# Edits to an antibody Fv against an RCK C-terminal domain-containing protein

The target was the RCK C-terminal domain-containing protein of Dorea formicigenerans.

Target sequence: METSDLKNTDIKEIAEVFVDKRYAGKTVGEMEETQQITIFLVLRDDLSVLPQKNTILKLNDIIIIREPDL

Starting Fv, numbered sequentially along each chain: VH: QVQLVQSGAEVKKPGASVKVSCKASGYTFIESLPHWVRQAPGQGLEWMGRIDVLLGYIKYAPRLQDRVTMTRDTSTSTVYMELSSLRSEDTAVYYCARLITGGDPRSYWGQGTTVTVSS VL: DVVMTQSPLSLPVTLGQPASISCKSSQSLVRSIGSYNLNWFQQRPGQSPRRLIYEASNRVSGVPDRFSGSGSGTDFTLKISRVEAEDVGVYYCMQSLSILYTFGQGTRLEIK

The predicted pose of the binder on its target:
């Protein structure tokens, strides 16, 4: 999903998730595969990071996700 | 230091519109997700919506979605909330807020903008 | 919509005594990924709100340790172990399960 395409989308399936100790240290790729989610954005220390597959999540990151089964 | 500075108080008649501004400083504006929250006199907090400055997506509270518009201007680090077809029930203090902060979940709030709707 | 219901709505407390505020959601706030999606805010008289607790039980930095949160699913509690004069204000729970946030009605804490 491209950045401009999110601007008027019905987003009832989009969520904000705090990365707790269960998930800290995992890569975005690992999380997407194991949790069956899409991560659009990682919020960290007042930064927005467009995630790559090898981006490593840190404790108290906020991830913006699409969840397939809410 | 994070600051959210809002435009001044407004007095409006029923049926008019109001546009409240919120200027951000002390953080990277393009990477923020400003929220709007209002509070009628003597009442609780009501969440109005959020705009994702980077991704451009917007979500409004369902009760307000037909009347509220949120926009952003990255050149001035400012977000706006416009509420149309005003009613007396829209009299409230309107807050912009930064409720999502990675790493430290502190919330940051503007000083509030009083909007009074009266005939 | 997720409805958040607080009780009590008015809470007079003697200085130095504990206080407890309940918040119930109309649906579970637990995600398969993530945790509790429940926040507590304090609004002192004449001030903007501030967050006290995130993820049901985690204190925001700088919040005194007399504040504690607990609960999961649909039932959550904020406790103040010993109420001080500066704790006067209105307390709100807020769900953040998705991008559609909702607040509880608020609980007014007063010193009696």
């Amino acid at each position: 999903m491209e950045t401009s395409d999110l601007k008027n989308t019905d987003i009832k399936e989009i969520a904000e998730v705090f990365v707790d100790k269960r998930y800290a240290g995992k890569t975005v790729g690992e999380m997407e595969e194991t949790q069956q989610i899409t991560i659009f954005l990682v919020l960290r220390d007042d930064l927005s990071v467009l995630p790559q597959k090898n981006t490593i999540l840190k404790l108290n990151d906020i991830i913006i996700i699409r969840e397939p089964d809410l | 230091q994070v600051q959210l500075v809002q435009s001044g108080a407004e007095v409006k008649k029923p049926g008019a519109s109001v546009k409240v501004s919120c200027k951000a400083s002390g953080y990277t504006f393009i990477e923020s997700l400003p929220h709007w929250v209002r509070q009628a006199p003597g009442q609780g907090l009501e969440w109005m919506g959020r705009i994702d400055v980077l991704l451009g997506y917007i979500k409004y509270a369902p009760r307000l979605q037909d009347r509220v518009t949120m926009t952003r201007d990255t050149s001035t680090s400012t977000v706006y909330m416009e509420l149309s077809s005003l009613r007396s029930e829209d009299t409230a203090v309107y807050y912009c807020a930064r409720l999502i902060t990675g790493g430290d979940p502190r919330s940051y709030w503007g000083q509030g903008t009083t909007v009074t709707v009266s005939s | 919509d997720v409805v958040m219901t607080q009780s009590p709505l008015s809470l007079p407390v003697t200085l130095g005594q504990p206080a407890s505020i309940s918040c119930k959601s109309s649906q579970s706030l637990v995600r398969s990924i993530g945790s509790y999606n429940l926040n507590w805010f304090q609004q002192r008289p004449g001030q903007s709100p501030r967050r006290l607790i995130y993820e049901a039980s985690n204190r925001v930095s700088g919040v005194p340790d007399r504040f504690s949160g607990s609960g999961s699913g649909t039932d959550f509690t904020l406790k103040i172990s010993r109420v001080e004069a500066e704790d006067v204000g209105v307390y709100y729970c807020m769900q953040s399960l998705s991008i559609l946030y909702t607040f509880g009605q608020g609980t007014r804490l007063e010193i009696k």

All structures and binding outcomes were computed, and none was tested by experiment.

## Round 1: heavy-chain E31->D and G56->S, light-chain I33->D

The starting Fv, the first reference, had no reliable pose, so its contacts were unknown. Heavy-chain E31->D shortened an acid in CDR-H1, heavy-chain G56->S added a hydroxyl in CDR-H2, and light-chain I33->D put a charge in CDR-L1. Following these edits, the Fv was predicted to bind less tightly. Its placement stayed uncertain, leaving the loss unexplained.

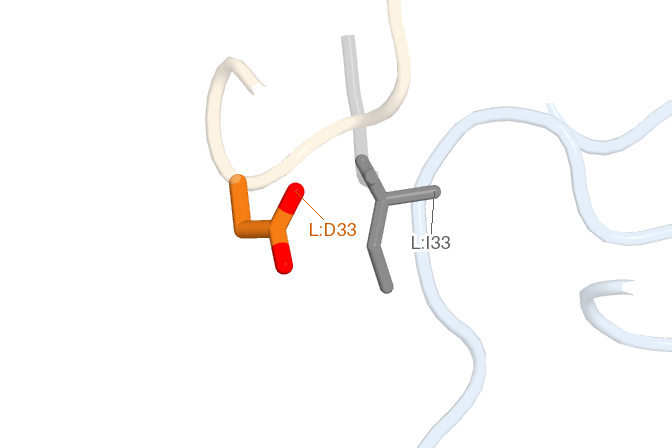
Light-chain I33->D, with the old binder laid onto the new pose, the old side chain gray and the new orange; target residues, blue elsewhere, were too distant to draw. Throughout, dashed lines are the polar contacts of just the one model drawn; the text counts only contacts that most of the models share.

## Round 2: heavy-chain E31->D and R98->N, light-chain L97->H

Heavy-chain E31->D was joined by heavy-chain R98->N, removing a positive charge from CDR-H3, and light-chain L97->H, making CDR-L3 more polar. Versus the reference, predicted binding was worse. No dependable pose emerged to suggest why.

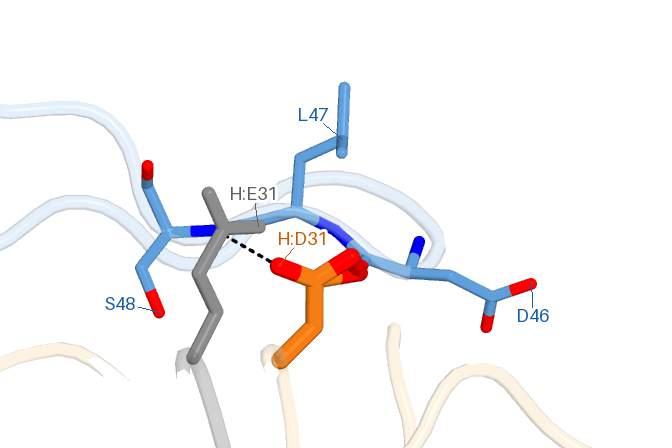
Heavy-chain E31->D with target D46, L47 and S48.

## Round 3: heavy-chain E31->D, G102->T and G103->S

Alongside heavy-chain E31->D, the edits G102->T and G103->S gave side chains to two CDR-H3 glycines. The complex was expected to form less readily. The loop may have needed glycine's flexibility, but the pose was unresolved and the edits could not be separated.

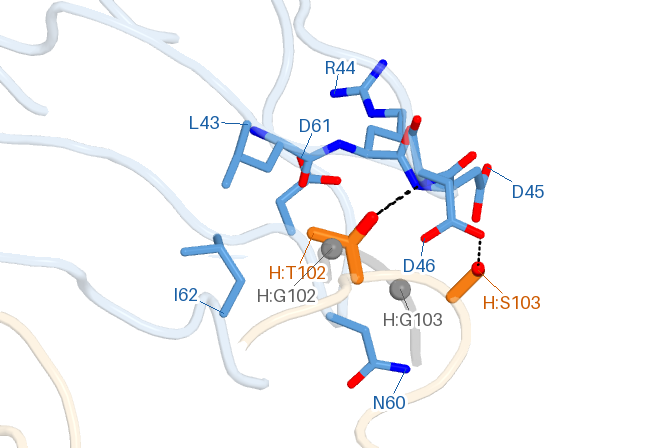
Heavy-chain G102->T and G103->S with target L43 to D46 and N60 to I62.

## Round 4: heavy-chain G102->Y

Heavy-chain G102->Y alone placed an aromatic ring in CDR-H3. The variant was predicted to associate less readily than the reference. Bulk may have been unwelcome here, though no trustworthy contacts supported that reading.

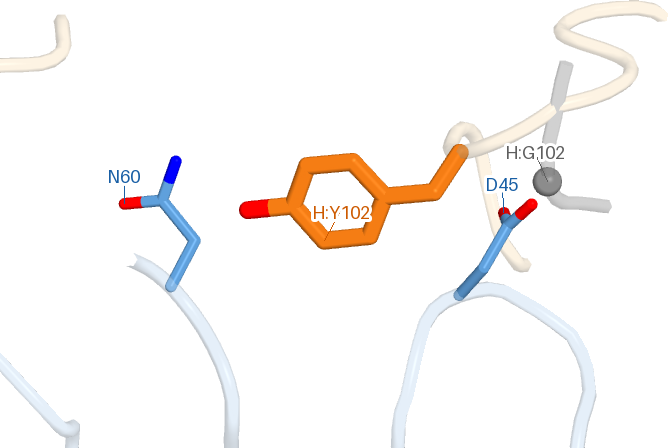
Heavy-chain G102->Y with target D45 and N60, the old binder laid onto the new pose.

## Round 5: heavy-chain K59->R, light-chain I33->V and I99->A

Heavy-chain K59->R kept a positive charge in CDR-H2, while light-chain I33->V and I99->A trimmed hydrophobic side chains in CDR-L1 and CDR-L3. The Fv was modelled as binding less tightly. Lost nonpolar surface was one possible cause, but there was no settled pose to check.

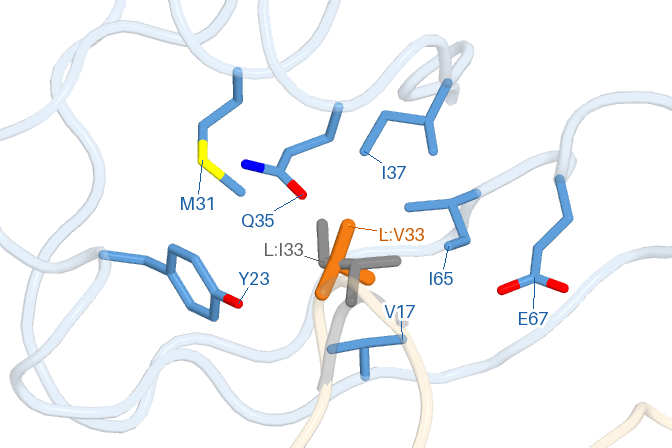
Light-chain I33->V with target residues including V17, Y23 and I65.

## Round 6: heavy-chain L55->I

Heavy-chain L55->I moved a CDR-H2 side chain's branch closer to the backbone. Against the reference, computed binding was worse. The pose remained doubtful and offered no explanation.

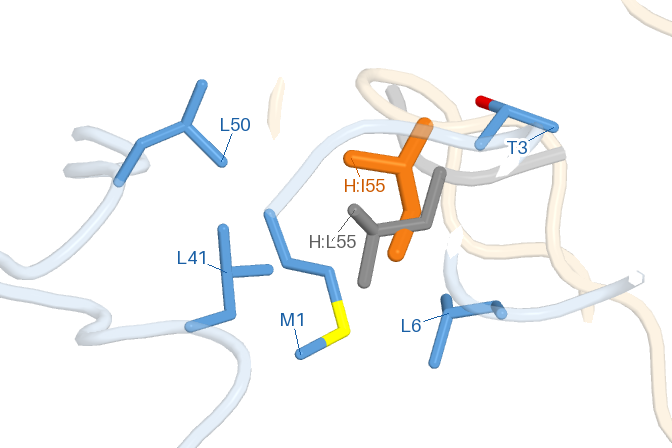
Heavy-chain L55->I with target M1, T3, L6, L41 and L50.

## Round 7: heavy-chain L55->Q, Y57->A and G103->N

Heavy-chain L55->Q and Y57->A took nonpolar surface from CDR-H2, and G103->N added an amide to CDR-H3. The complex was predicted to form less readily. The variant could not be placed reliably, and no single edit could be blamed.

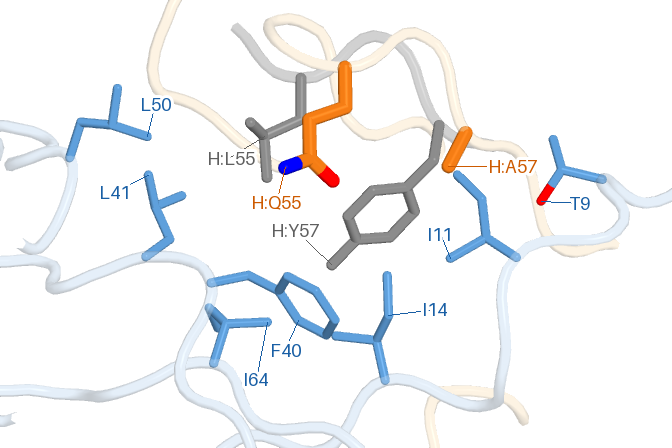
Heavy-chain Y57->A and L55->Q with target residues including I11, I14, F40 and L41.

## Round 8: heavy-chain L55->I and G103->S, light-chain I33->D

Heavy-chain L55->I and G103->S were combined with light-chain I33->D. This variant was expected to associate about as readily as the reference, which stayed the starting Fv. Heavy-chain I55 lay against target F40 and L41, light-chain D33 met target L59, and heavy-chain S103 found no consistent partner. These contacts did not explain why edits seen in poorer variants were tolerated together.

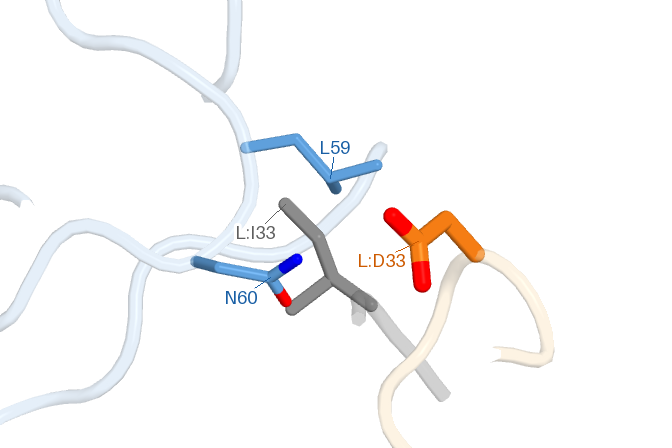
Light-chain I33->D with target L59 and N60, the old binder laid onto the new pose.

## Round 9: heavy-chain L33->E, L54->Q and I100->M

Each heavy-chain loop gave up a branched hydrophobic residue, through L33->E in CDR-H1, L54->Q in CDR-H2 and I100->M in CDR-H3. Following these edits, predicted binding was less tight. The added polarity may have been costly, but no credible pose showed where.

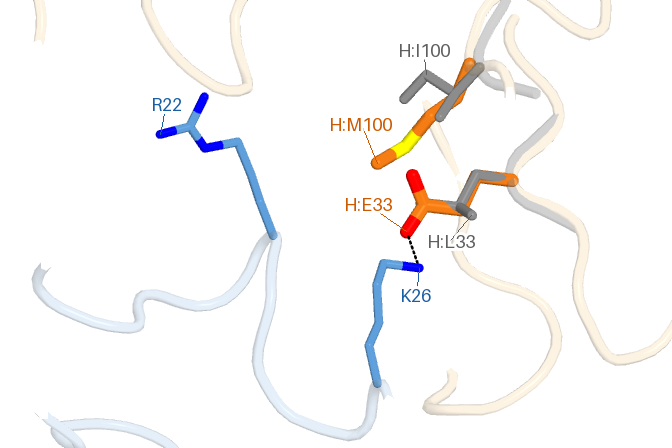
Heavy-chain I100->M and L33->E with target R22 and K26, the old binder laid onto the new pose.

## Round 10: heavy-chain E31->D and G103->S, light-chain I99->L

Heavy-chain E31->D and G103->S accompanied light-chain I99->L, an exchange of isomers in CDR-L3. Versus the reference, the variant was predicted to bind worse. Its contacts were too uncertain to interpret, and the starting Fv remained the reference.

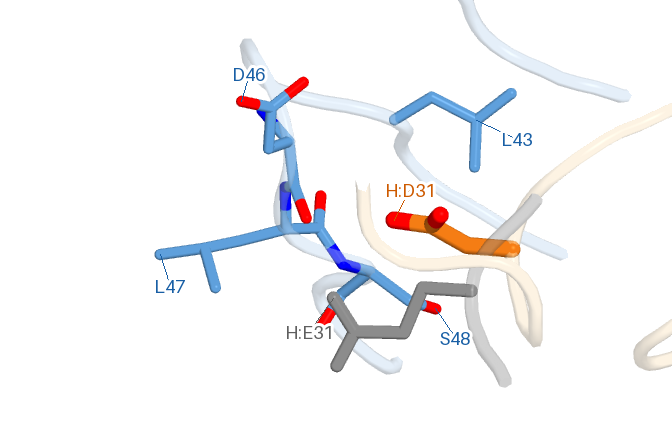
Heavy-chain E31->D with target L43, D46, L47 and S48.

## Round 11: heavy-chain D52->F, K59->P and T101->N

Heavy-chain D52->F and K59->P replaced two CDR-H2 charges with nonpolar rings, and T101->N exchanged a hydroxyl for an amide in CDR-H3. The complex was predicted to form far more readily, and all three edits passed into the new reference.

Heavy-chain F52 rested on L41 and I64 in the target's strands. Heavy-chain P59 only grazed target I11, and heavy-chain N101 brushed target E16, F18 and I62. A phenyl ring plausibly suited the aliphatic patch better than a carboxylate, which is costly to strip of water. Proline might also have steadied the loop, however, and the gain belonged to the three edits together.

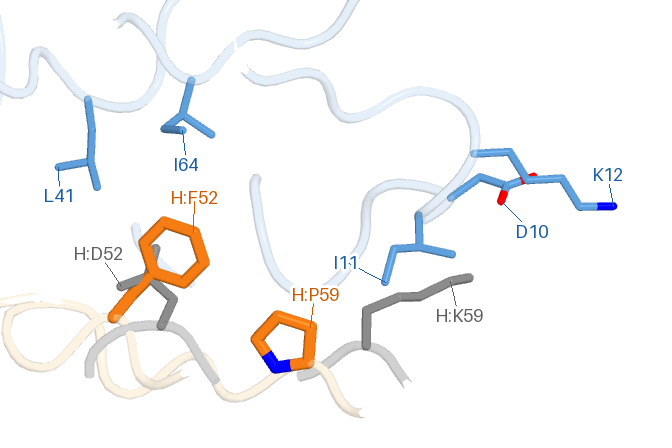
Heavy-chain K59->P and D52->F with target D10, I11, K12, L41 and I64.

## Round 12: heavy-chain E31->D and L55->I, light-chain I33->D

The edits were heavy-chain E31->D and L55->I with light-chain I33->D. In the reference, heavy-chain E31 touched target L47 and had a backbone hydrogen bond to S48. Heavy-chain L55 lay on target L6 and L41, and light-chain I33 on target V17, Y23 and Q35.

The variant was predicted to associate far less readily and was set aside. It no longer held a reliable pose. Placing a charge against target V17 and Y23 was a plausible cause, although either heavy-chain edit could have contributed.

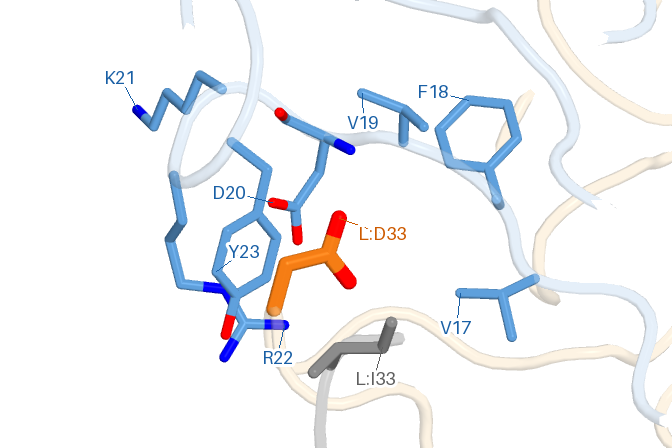
Light-chain I33->D with target V17 to Y23, the variant laid onto the earlier design's pose.

## Round 13: light-chain I99->L

Light-chain I99->L reshaped a side chain that sat against target I11, I14 and I64. The Fv was expected to bind about as tightly as the reference, and the edit was not kept.

Leucine reached the same partners, suggesting that this patch accepted either isomer. Elsewhere, heavy-chain L55 and G102 gained backbone hydrogen bonds to target K7 and D45, respectively. Heavy-chain I100 met target L43, while heavy-chain Y57 left target I14.

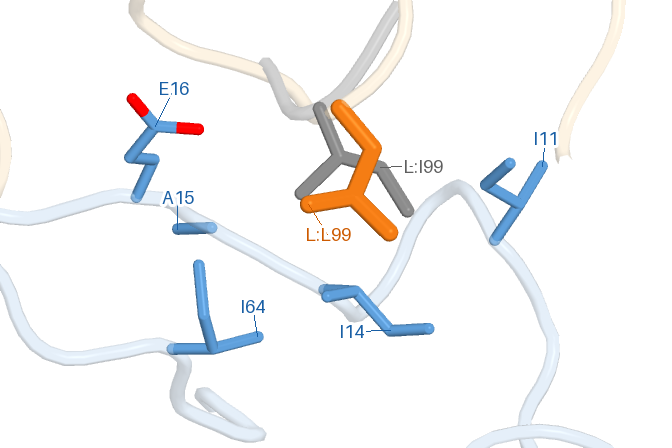
Light-chain I99->L with target I11, I14, A15, E16 and I64.

## Round 14: light-chain L97->W

Light-chain L97->W enlarged a CDR-L3 residue whose backbone was hydrogen-bonded to that of target E16. Versus the reference, predicted binding was better, and the edit was carried forward.

The tryptophan lacked that bond and only skimmed target K12, I14 and A15, so its own contacts hardly explained the gain. Heavy-chain L55 now reached target F40 and heavy-chain I100 reached target E16 and I62, while light-chain I99 left target I64. The benefit may have been indirect, through a shift in how the Fv sat.

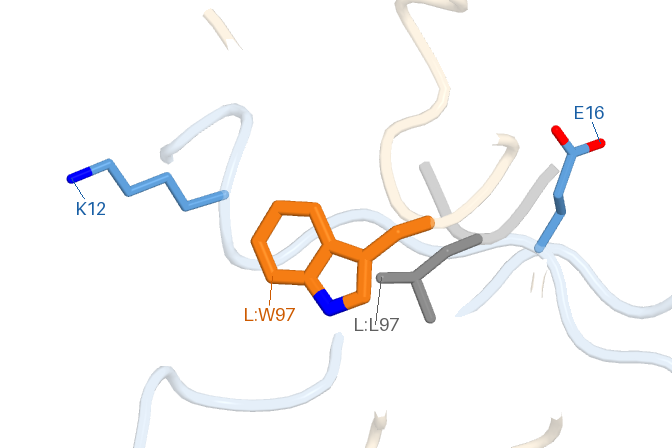
Light-chain L97->W with target K12 and E16.

## Round 15: light-chain I33->D

Light-chain I33->D was now made alone. The isoleucine had nestled against target V17, Y23 and I65, with backbone hydrogen bonds to Y23 and E67. With this edit, the complex was predicted to form far less readily, and the reference stood.

The aspartate lost those contacts, made a backbone hydrogen bond to target R22, and lay near the like charge of target D20. Heavy-chain L54, L55 and I100 parted from target L41, F40 and E16, respectively, although heavy-chain E31 gained contacts with target S48 and heavy-chain F52 with target L41.

Lost hydrophobic packing and charge repulsion probably acted together, consistent with rounds 1 and 12. In round 8, where the edit was tolerated among others, the aspartate lay elsewhere and the reference had no established interface to lose.

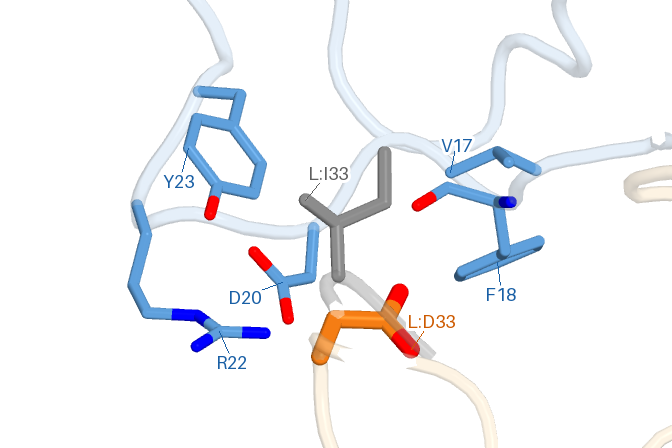
Light-chain I33->D with target V17, F18, D20, R22 and Y23, the old binder laid onto the new pose.

## Round 16: heavy-chain G102->P

Heavy-chain G102->P stiffened CDR-H3 where glycine shared a main-chain hydrogen bond with target D45. The variant was predicted to associate about as readily as the reference and was not adopted.

Proline lost the bond but pressed against target L43, R44, D45 and I62. Heavy-chain I100 left target E16 and I62, and light-chain I33 lost its backbone bond to target E67. New packing apparently offset these losses, so glycine was not essential. The compact ring may have fitted more easily than the tyrosine of round 4, though that was tried in a different background.

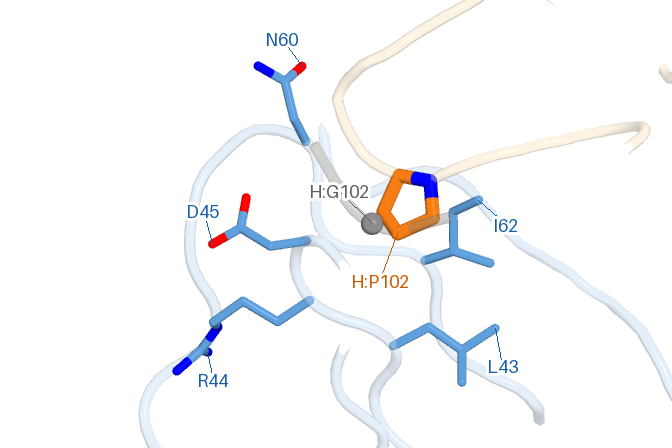
Heavy-chain G102->P with target L43, R44, D45, N60 and I62.

## The design with heavy-chain D52->F, K59->P and T101->N and light-chain L97->W

The round 14 variant was the best overall. It was predicted to bind far better than the start, and its interface was modelled with moderate confidence.

Final Fv: VH: QVQLVQSGAEVKKPGASVKVSCKASGYTFIESLPHWVRQAPGQGLEWMGRIFVLLGYIPYAPRLQDRVTMTRDTSTSTVYMELSSLRSEDTAVYYCARLINGGDPRSYWGQGTTVTVSS VL: DVVMTQSPLSLPVTLGQPASISCKSSQSLVRSIGSYNLNWFQQRPGQSPRRLIYEASNRVSGVPDRFSGSGSGTDFTLKISRVEAEDVGVYYCMQSWSILYTFGQGTRLEIK

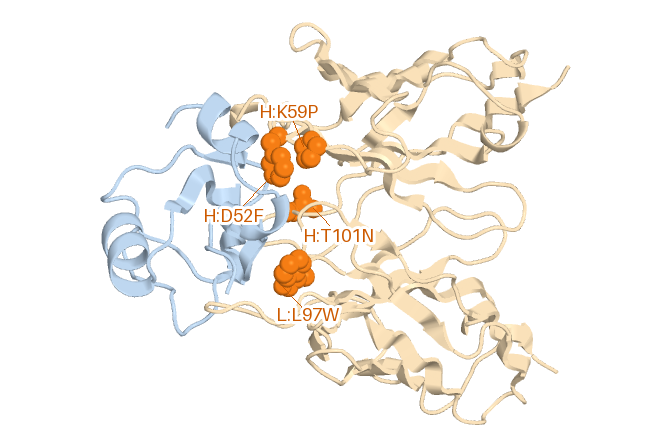
The whole final complex, with the target pale blue, the binder pale orange and side chains differing from the start as orange spheres.

## What the predictions favored

The predictions favored nonpolar side chains over the target's hydrophobic strands. Heavy-chain F52 supplied an aromatic ring at target I64, in a set of edits that included P59 and N101. Heavy-chain L54 and L55 covered target L41 and its neighbors, and heavy-chain L33 and I100 met target L43. Light-chain I33 lay against target V17, Y23 and I65, while light-chain position 99 accepted isoleucine or leucine beside target I11 and I14. Tryptophan was preferred to leucine at light-chain position 97 despite little direct contact.

Basic residues complemented the target's acids. Heavy-chain R50 and R98 formed salt bridges with target E16 and D46, and light-chain R31 with target E67, though none was tested alone. Heavy-chain G102 and G103 bonded to the backbone of target D45 and N60, with proline tolerated at 102.

The clearest thing to avoid was aspartate at light-chain position 33, near target D20. Heavy-chain G102->Y and L55->I each lowered predicted binding in the starting Fv, as did combinations that made the heavy-chain contact leucines polar.